User: This 65-residue minibinder is designed against S-adenosylmethionine decarboxylase from Rhizobiaceae.

Target: MGELRSHRLSAVVSAPDEILNASADSLLTLARQAVADAELTTISWAKADFEPQGASIILLLQESHVALHAWPEYGKLTVDIHVCDFNRDNLGRARQVAEALSFADRYPDNRGLWSVQTMRGDGP

Starting design: DEQVSKESWEKLIDIFEKYRANPTIKKILKRGLEKGRRSKDFVKMVKEIYSSDPKLKKALAKIKV

This is the structural model for those sequences.
């Protein structure tokens, strides 16, 4: 299986205030744990805290990335997950990260907000 | 990343259960226990994000990092 496939999972979800008001360091730590538990490997990262509020992080993974943006003024967290397959299915791992960052137990409507897209490099 | 003891991580899970804290974080804690990933930085993050909750702050202060 030498075919290139990528999976993109994204959503704008409601999140608890303790998450939305968390520092970029805290969001990064949360994301790194979720990614590690899904057996994906973080290589590098970037983070920023914004004035007057809000934070963003991105994790660079071996063949992918995860980005979080906290919007306290809107009560929303933006989640972007991109993974690529290399002779194995990473969609399941990406779904584990999405579930870990979904907050769906508190905000059940979040389950319906996810967009899932799979693309192939050599066409349909 | 450095890890905390299994006992410290399990106490953290028990605190989340007792105080009915954020269920999403509790699931991450349980998954981390299963995978043997008990990040010291994650414990510090949990202490930080609940630092404005008096009951949780007091309970979490007992967790050895």
């Amino acid at each position: 299986m030498g075919e290139l496939r990528s999976h993109r999972l994204s959503a704008v979800v409601s999140a608890p205030d303790e998450i939305l008001n968390a520092s970029a360091d805290s969001l990064l730590t949360l994301a790194r744990q979720a990614v590690a538990d899904a057996e994906l490997t973080t290589i590098s990262w970037a983070k920023a805290d914004f004035e007057p509020q809000g934070a963003s992080i991105i994790l660079l993974l071996q063949e992918s990335h995860v980005a979080l943006h906290a919007w306290p003024e809107y009560g929303k967290l933006t989640v972007d997950i991109h993974v690529c397959d290399f002779n194995r299915d990473n969609l399941g791992r990406a779904r584990q990260v999405a579930e870990a960052l979904s907050f769906a137990d508190r905000y059940p409507d979040n389950r319906g907000l996810w967009s899932v897209q799979t693309m192939r490099g050599d066409g349909p | 990343d450095e890890q905390v003891s299994k006992e410290s991580w399990e106490k953290l899970i028990d605190i989340f259960e007792k105080y009915r804290a954020n269920p999403t974080i509790k699931k991450i804690l349980k998954r981390g226990l299963e995978k043997g990933r008990r990040s010291k930085d994650f414990v510090k993050m949990v202490k930080e994000i609940y630092s404005s909750d008096p009951k949780l702050k007091k309970a979490l202060a007992k967790i050895k990092v």

How does it sit?

Advisor: Every structure and binding outcome here is a computational prediction, not a measurement. The binder's second helix lies along target Ala100, Phe103 and Asp105 and reaches the acidic Asp37 and Glu39. On its third helix, Phe42 and Met45 rest against a target helix around Thr29 and Leu30, while Ile49 and Tyr50 meet target Glu18. The loop between these binder helices touches target Gln33, Ala36 and Asp37.

User: The first round swaps in p.Pro23Arg and p.Arg37Gln. What happens?

Advisor: The variant is predicted to bind about as well as the start, which remains the running best. Binder Arg23 leans on target Asp105 as proline does. In the binder's loop, Gln37 keeps the backbone hydrogen bond to target Gln33 but lets go of target Asp37. Gains and losses elsewhere may cancel out.

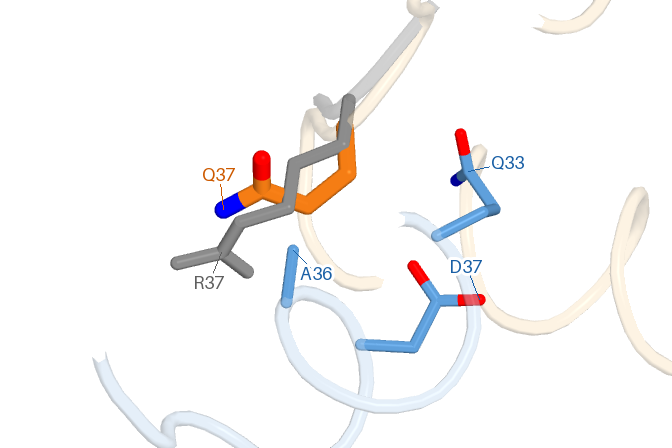
The p.Arg37Gln swap beside target Gln33, Ala36 and Asp37, with the old side chain gray, the new one orange and target residues blue. These views use one predicted model apiece and draw its polar contacts as dashes; the text goes by what most predictions agree on, which may be fewer bonds.

User: What about p.Ile25Leu with p.Lys27Glu?

Advisor: That is expected to be a much weaker binder. On the binder's second helix, Lys27 forms a salt bridge with target Asp105, whereas Glu27 finds no lasting partner. Binder position 25 only grazes the target either way. Charge repulsion is a plausible cause, though the swaps are not separated.

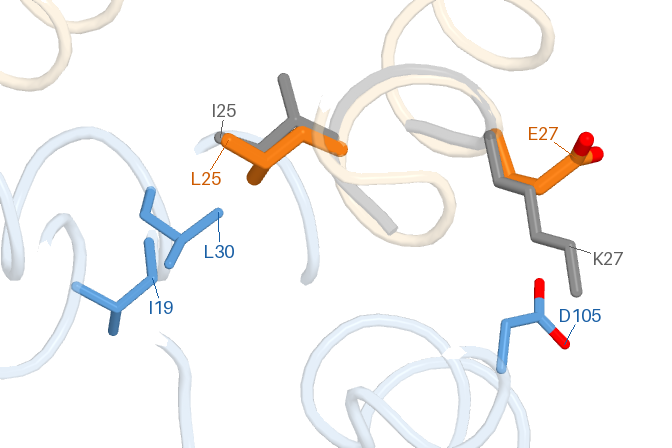
The p.Lys27Glu and p.Ile25Leu swaps, with target Ile19, Leu30 and Asp105.

User: And p.Glu48Arg alone?

Advisor: It is predicted to bind far worse. Glu48, on the binder's third helix, hydrogen-bonds to target Ser23 and Ser26; arginine keeps only the Ser26 bond. A compact carboxylate may suit these hydroxyls better than a long, positive side chain.

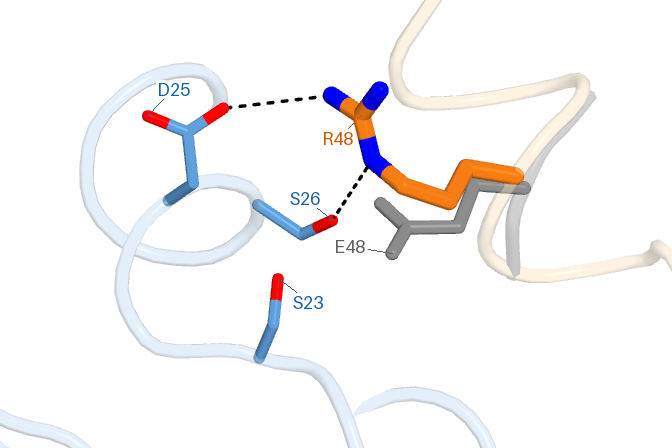
The p.Glu48Arg swap near target Ser23, Asp25 and Ser26.

User: How do p.Asp1Asn and p.Ile49Leu fare?

Advisor: This pair is expected to make a stronger binder and becomes the running best. Binder Leu49 keeps isoleucine's contact with target Glu18 and also reaches target Ala22, perhaps because it branches farther from the backbone. At the binder's tip, Asp1 brushes target Arg32 and Asn1 has no settled contact. Leucine is the likelier contributor, but neither swap is tested alone.

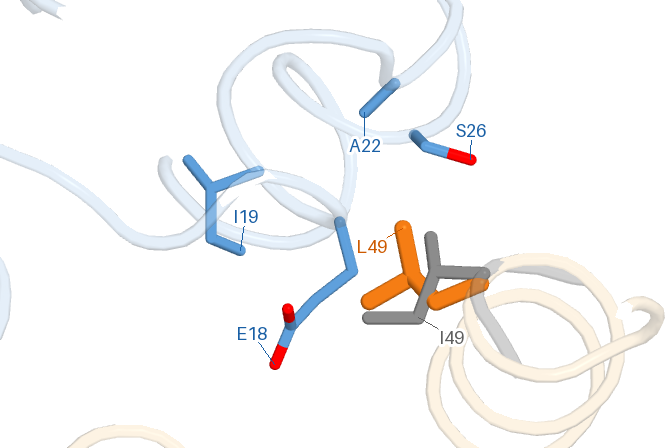
The p.Ile49Leu swap among target Glu18, Ile19, Ala22 and Ser26.

User: Next, p.Pro23Asn with p.Glu48Trp?

Advisor: The variant is predicted to bind much worse than the running best, in which binder Pro23 rests on target Asp105 and binder Glu48 now just skims target Ser23 and Ser26. No reliable placement emerges after the swaps. Tryptophan may be too bulky beside the serines, but asparagine could share the blame.

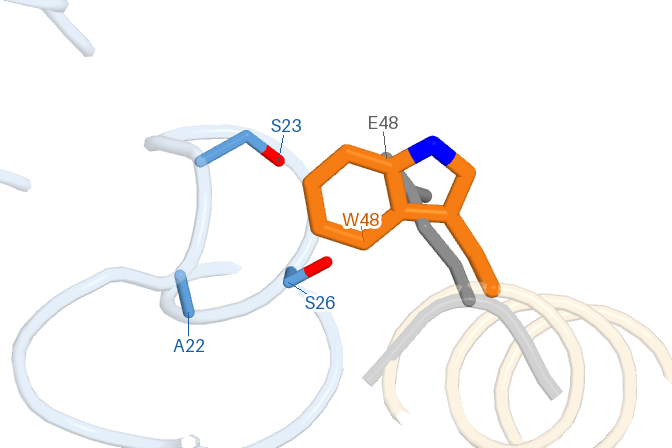
The p.Glu48Trp swap, with target Ala22, Ser23 and Ser26.

User: What does p.Phe42Leu do?

Advisor: It gives what is expected to be a weaker binder. The binder's Phe42 ring spans target Thr29, Leu30 and Gln33, and the smaller leucine misses Leu30. That lost hydrophobic contact seems to outweigh a hydrogen bond gained between binder Glu48 and target Ser23.

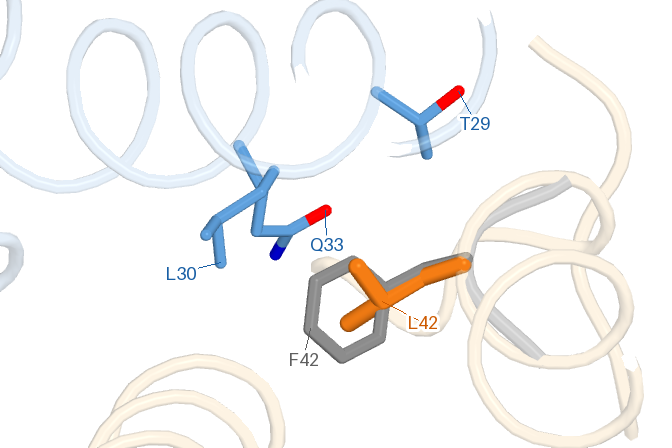
The p.Phe42Leu swap facing target Thr29, Leu30 and Gln33.

User: Suppose the swaps are p.Arg31Ile and p.Lys35His?

Advisor: Then the design is predicted to bind far worse. On the binder's second helix, Arg31 lies against target Asp37 and Lys35 forms a salt bridge with target Glu39. The variant cannot be placed with confidence. Removing both positive charges from beside an acidic patch may explain this, though their separate effects are unknown.

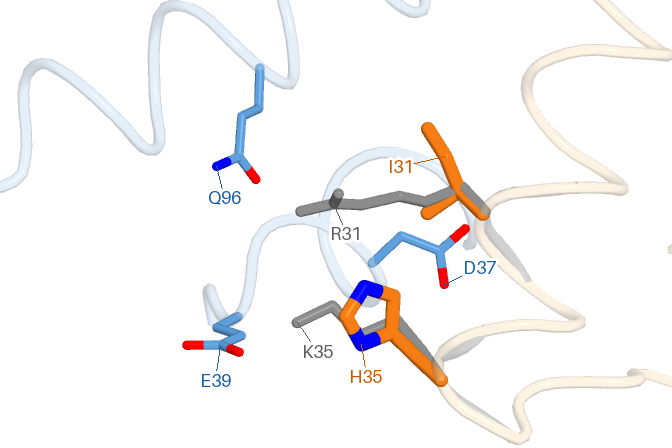
The p.Arg31Ile and p.Lys35His swaps laid onto the earlier design's pose, with target Asp37, Glu39 and Gln96.

User: And p.Ser39Asp together with p.Phe42Leu?

Advisor: A much weaker binder is expected. Binder Leu42 again misses target Leu30. Binder loop position 39 hardly touches target Gln33 as serine or aspartate, but nearby binder Arg37 loses its backbone hydrogen bond to that glutamine. Since leucine alone costs less, aspartate probably adds harm, perhaps by disturbing the loop.

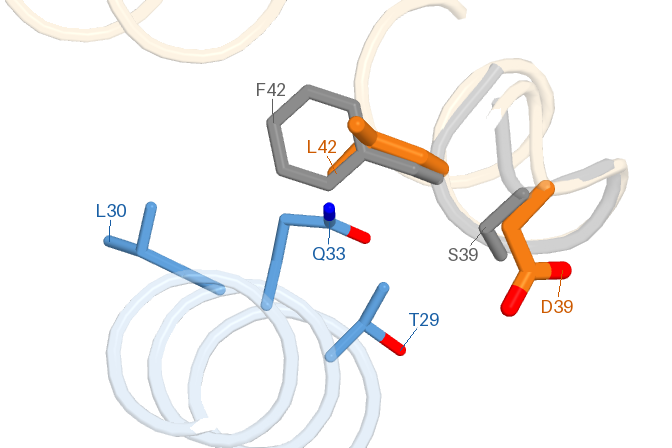
The p.Phe42Leu and p.Ser39Asp swaps, with target Thr29, Leu30 and Gln33.

User: Does p.Phe16Val make a difference?

Advisor: It is predicted to bind about the same, and the running best stays. Position 16 is on the binder's first helix, where neither side chain makes sustained contact with the target.

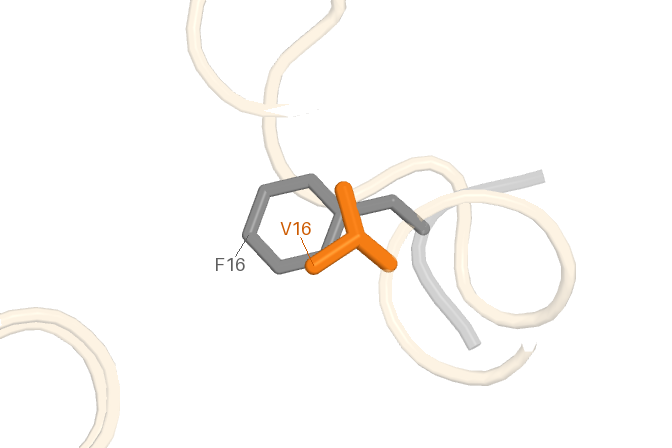
The p.Phe16Val swap, with no target residue close enough to draw.

User: How about p.Lys27Arg and p.Phe42Tyr?

Advisor: Together they are predicted to bind much worse. In the running best, binder Lys27 bridges to target Glu99 and Asp105; arginine keeps only Asp105. Binder Tyr42 touches the same residues as phenylalanine, while binder Ile28 slips off target Gln33. The added hydroxyl may be unwelcome near target Leu30, but either swap could be responsible.

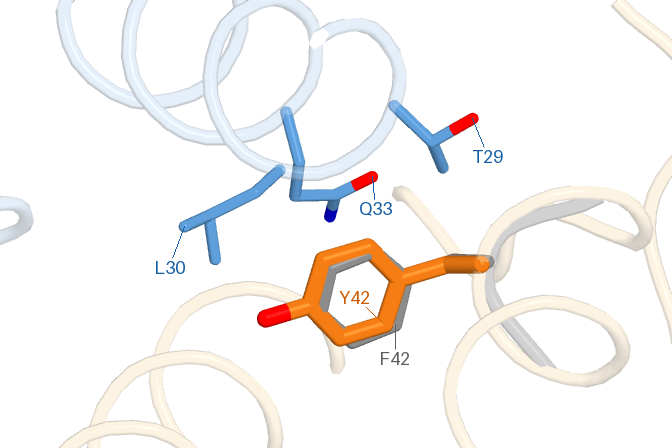
The p.Phe42Tyr swap against target Thr29, Leu30 and Gln33.

User: What comes of p.Pro23Gly?

Advisor: This one is expected to be a stronger binder and takes over as the running best. Where binder Pro23 simply rests on target Asp105, glycine makes a backbone hydrogen bond to it, and binder Thr24 joins in through backbone and side chain. Proline lacks an amide hydrogen, so glycine plausibly opens the start of the helix to the carboxylate. The gain comes even though binder Lys27 loses its salt bridge to that aspartate.

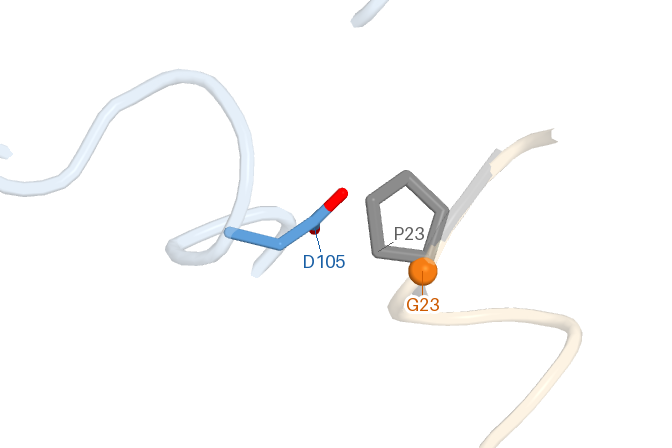
The p.Pro23Gly swap next to target Asp105.

User: And p.Tyr50Lys?

Advisor: It is predicted to bind far worse. Tyr50, on the binder's third helix, both lies against target Glu18 and hydrogen-bonds to it. With lysine, no trustworthy binding position appears. An opposite charge seems a poor substitute for the ring and its well-placed hydroxyl.

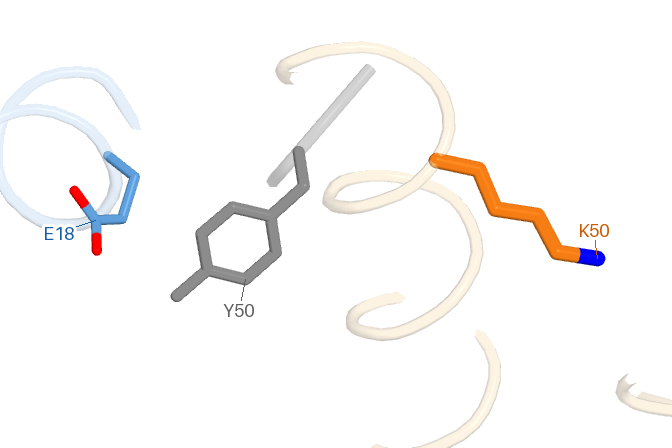
The p.Tyr50Lys swap laid onto the earlier design's pose, beside target Glu18.

User: What happens with p.Arg31Lys and p.Ser39Tyr?

Advisor: The result is expected to be a far weaker binder. Beforehand, binder Arg31 touches target Asp37 and binder Ser39 grazes target Gln33; afterward, the binder's placement is uncertain. Lysine preserves the charge, so the bulky tyrosine in the loop is the more natural suspect, though this round cannot settle it.

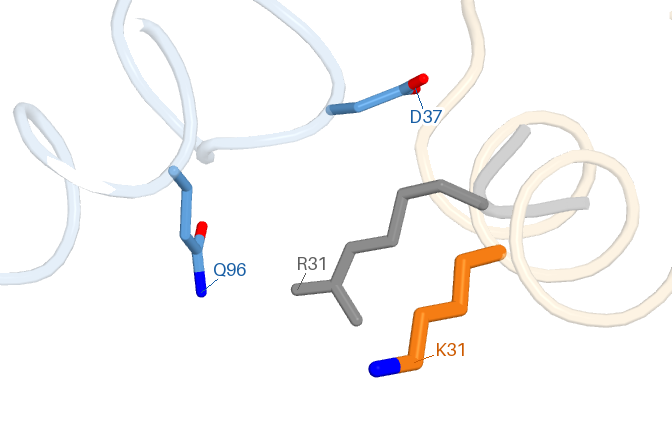
The p.Arg31Lys swap laid onto the earlier design's pose, with target Asp37 and Gln96.

User: How does p.Leu49Lys turn out?

Advisor: That variant is predicted to bind much worse. Binder Leu49 nestles against target Glu18 and Ala22, while the lysine version has no dependable docking position. Despite the nearby acid, this spot appears to favor a compact nonpolar side chain.

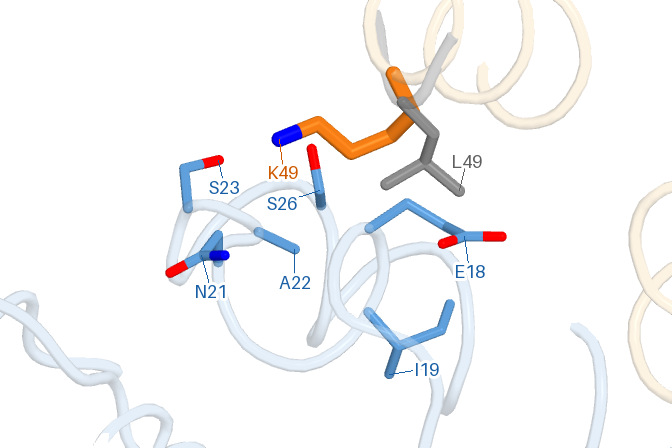
The p.Leu49Lys swap among target Glu18, Ile19, Asn21, Ala22, Ser23 and Ser26.

User: And p.Leu49Phe with p.Ser52Gly?

Advisor: These are expected to yield a much weaker binder. Binder Phe49 keeps leucine's partners and adds target Ile19 and Ser26, yet binder Asn22 loses its hydrogen bond to target Glu18. Binder loop position 52 stays clear of the target either way. The ring may crowd the site, or glycine may loosen the binder, so a wider footprint is no guarantee.

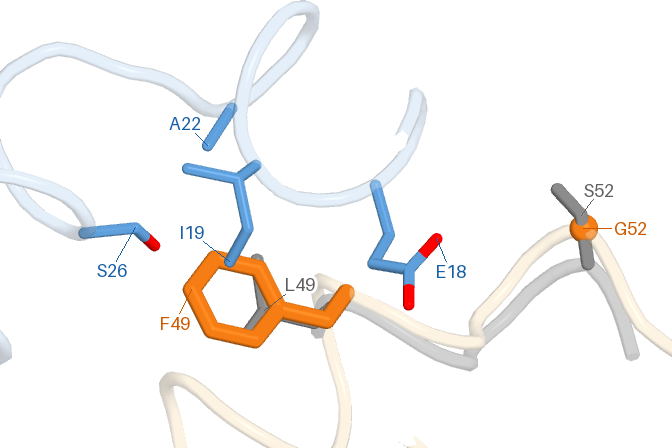
The p.Leu49Phe and p.Ser52Gly swaps, with target Glu18, Ile19, Ala22 and Ser26.

User: What about p.Gly32Ser?

Advisor: It is predicted to bind better, making it the new running best. Gly32, on the binder's second helix, scarcely reaches target Gln33 and Asp37, but serine hydrogen-bonds to both. A small hydroxyl seems to fill this polar gap, even as binder Ile28 loses contact with target Gln33.

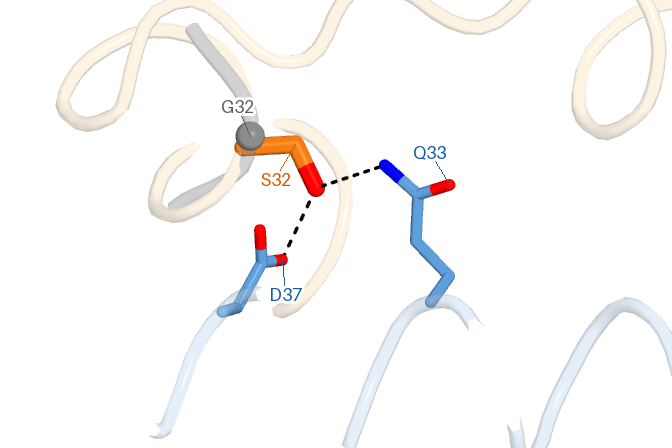
The p.Gly32Ser swap beside target Gln33 and Asp37.

User: How do p.Ile25Thr and p.Met45Leu do?

Advisor: A far weaker binder is expected. Binder Met45 stretches across target Ser26, Thr29 and Leu30, and binder Ile25 lightly touches target Ile19. No convincing arrangement is found for the variant. Branched leucine may fit less well than flexible methionine, or polar threonine may unsettle the binder's second helix.

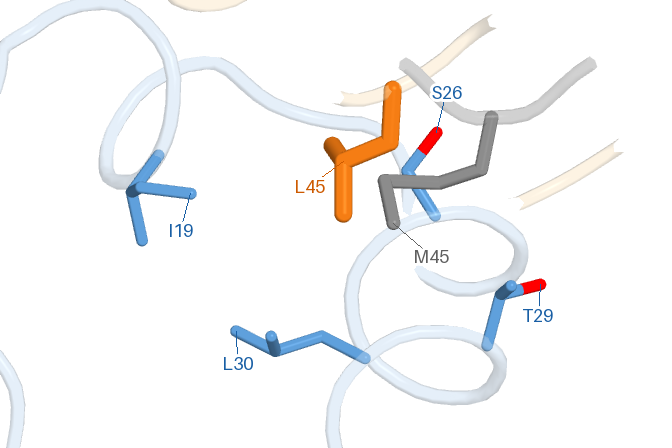
The p.Met45Leu swap, with target Ile19, Ser26, Thr29 and Leu30.

User: And p.Arg31Lys by itself?

Advisor: It is predicted to bind about equally well, so the running best keeps arginine. Binder Lys31 lies against target Asp37 just as Arg31 does, suggesting that either long, positive side chain serves. This points toward p.Ser39Tyr as the trouble in the earlier pairing, although that design lacks binder Ser32.

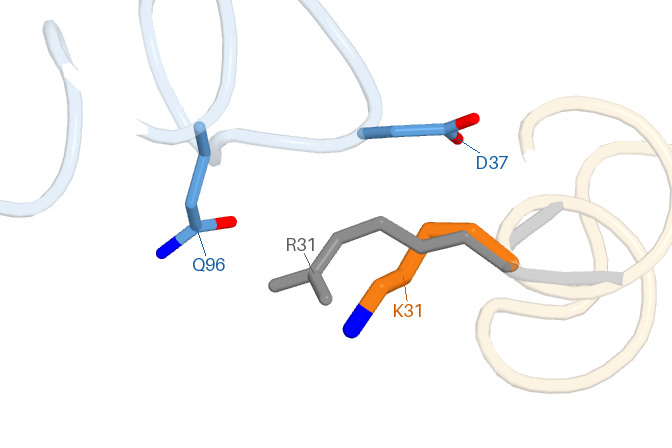
The p.Arg31Lys swap near target Asp37 and Gln96.

User: Which design is best overall?

Advisor: The one carrying p.Asp1Asn, p.Pro23Gly, p.Gly32Ser and p.Ile49Leu. It is predicted to bind far better than the start, with a confidently modelled interface.

Final design: NEQVSKESWEKLIDIFEKYRANGTIKKILKRSLEKGRRSKDFVKMVKELYSSDPKLKKALAKIKV

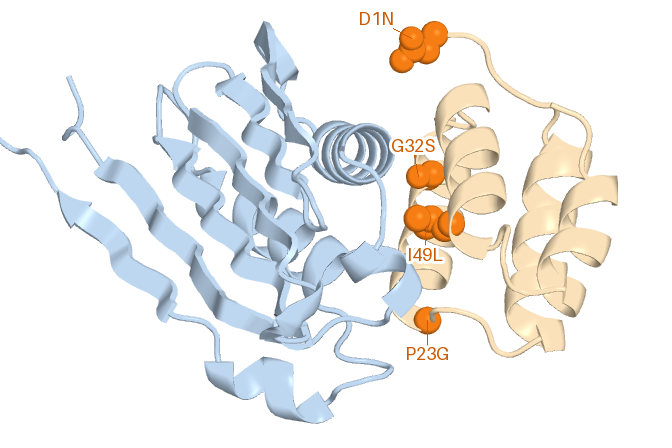
The whole final complex, with the target pale blue, the binder pale orange and side chains that differ from the start as orange spheres.

User: So what does this target want from a binder?

Advisor: The predictions favor a nonpolar center with closely fitted polar contacts around it. Binder Phe42 and Met45 cover the target helix around Thr29 and Leu30. At target Glu18, the favored binder residues are Leu49 for packing, Tyr50 for its ring and hydroxyl, and Asn22 for a hydrogen bond. Binder Glu48 suits target Ser26.

On the binder's second helix, the predictions favor glycine over proline at 23 and a small hydroxyl at 32, facing target Gln33 and Asp37. Long, positive side chains at binder 31 and 35 complement target Asp37 and Glu39. In the final model, binder Thr24 and Ile28 rest on target Ala100, with the threonine also meeting target Phe103, while the contacts of Gly23 and Thr24 with target Asp105 do not persist. Binder Arg37 ties the loop to target Gln33, Ala36 and Asp37.

The clearest things to avoid in the binder are leucine at 42, arginine at 48, and lysine at 49 or 50. Paired swaps also cast doubt on larger rings at 42, 48 and 49, and on replacing Ile25, Lys27, Ser39 or Met45, though they leave the individual causes uncertain.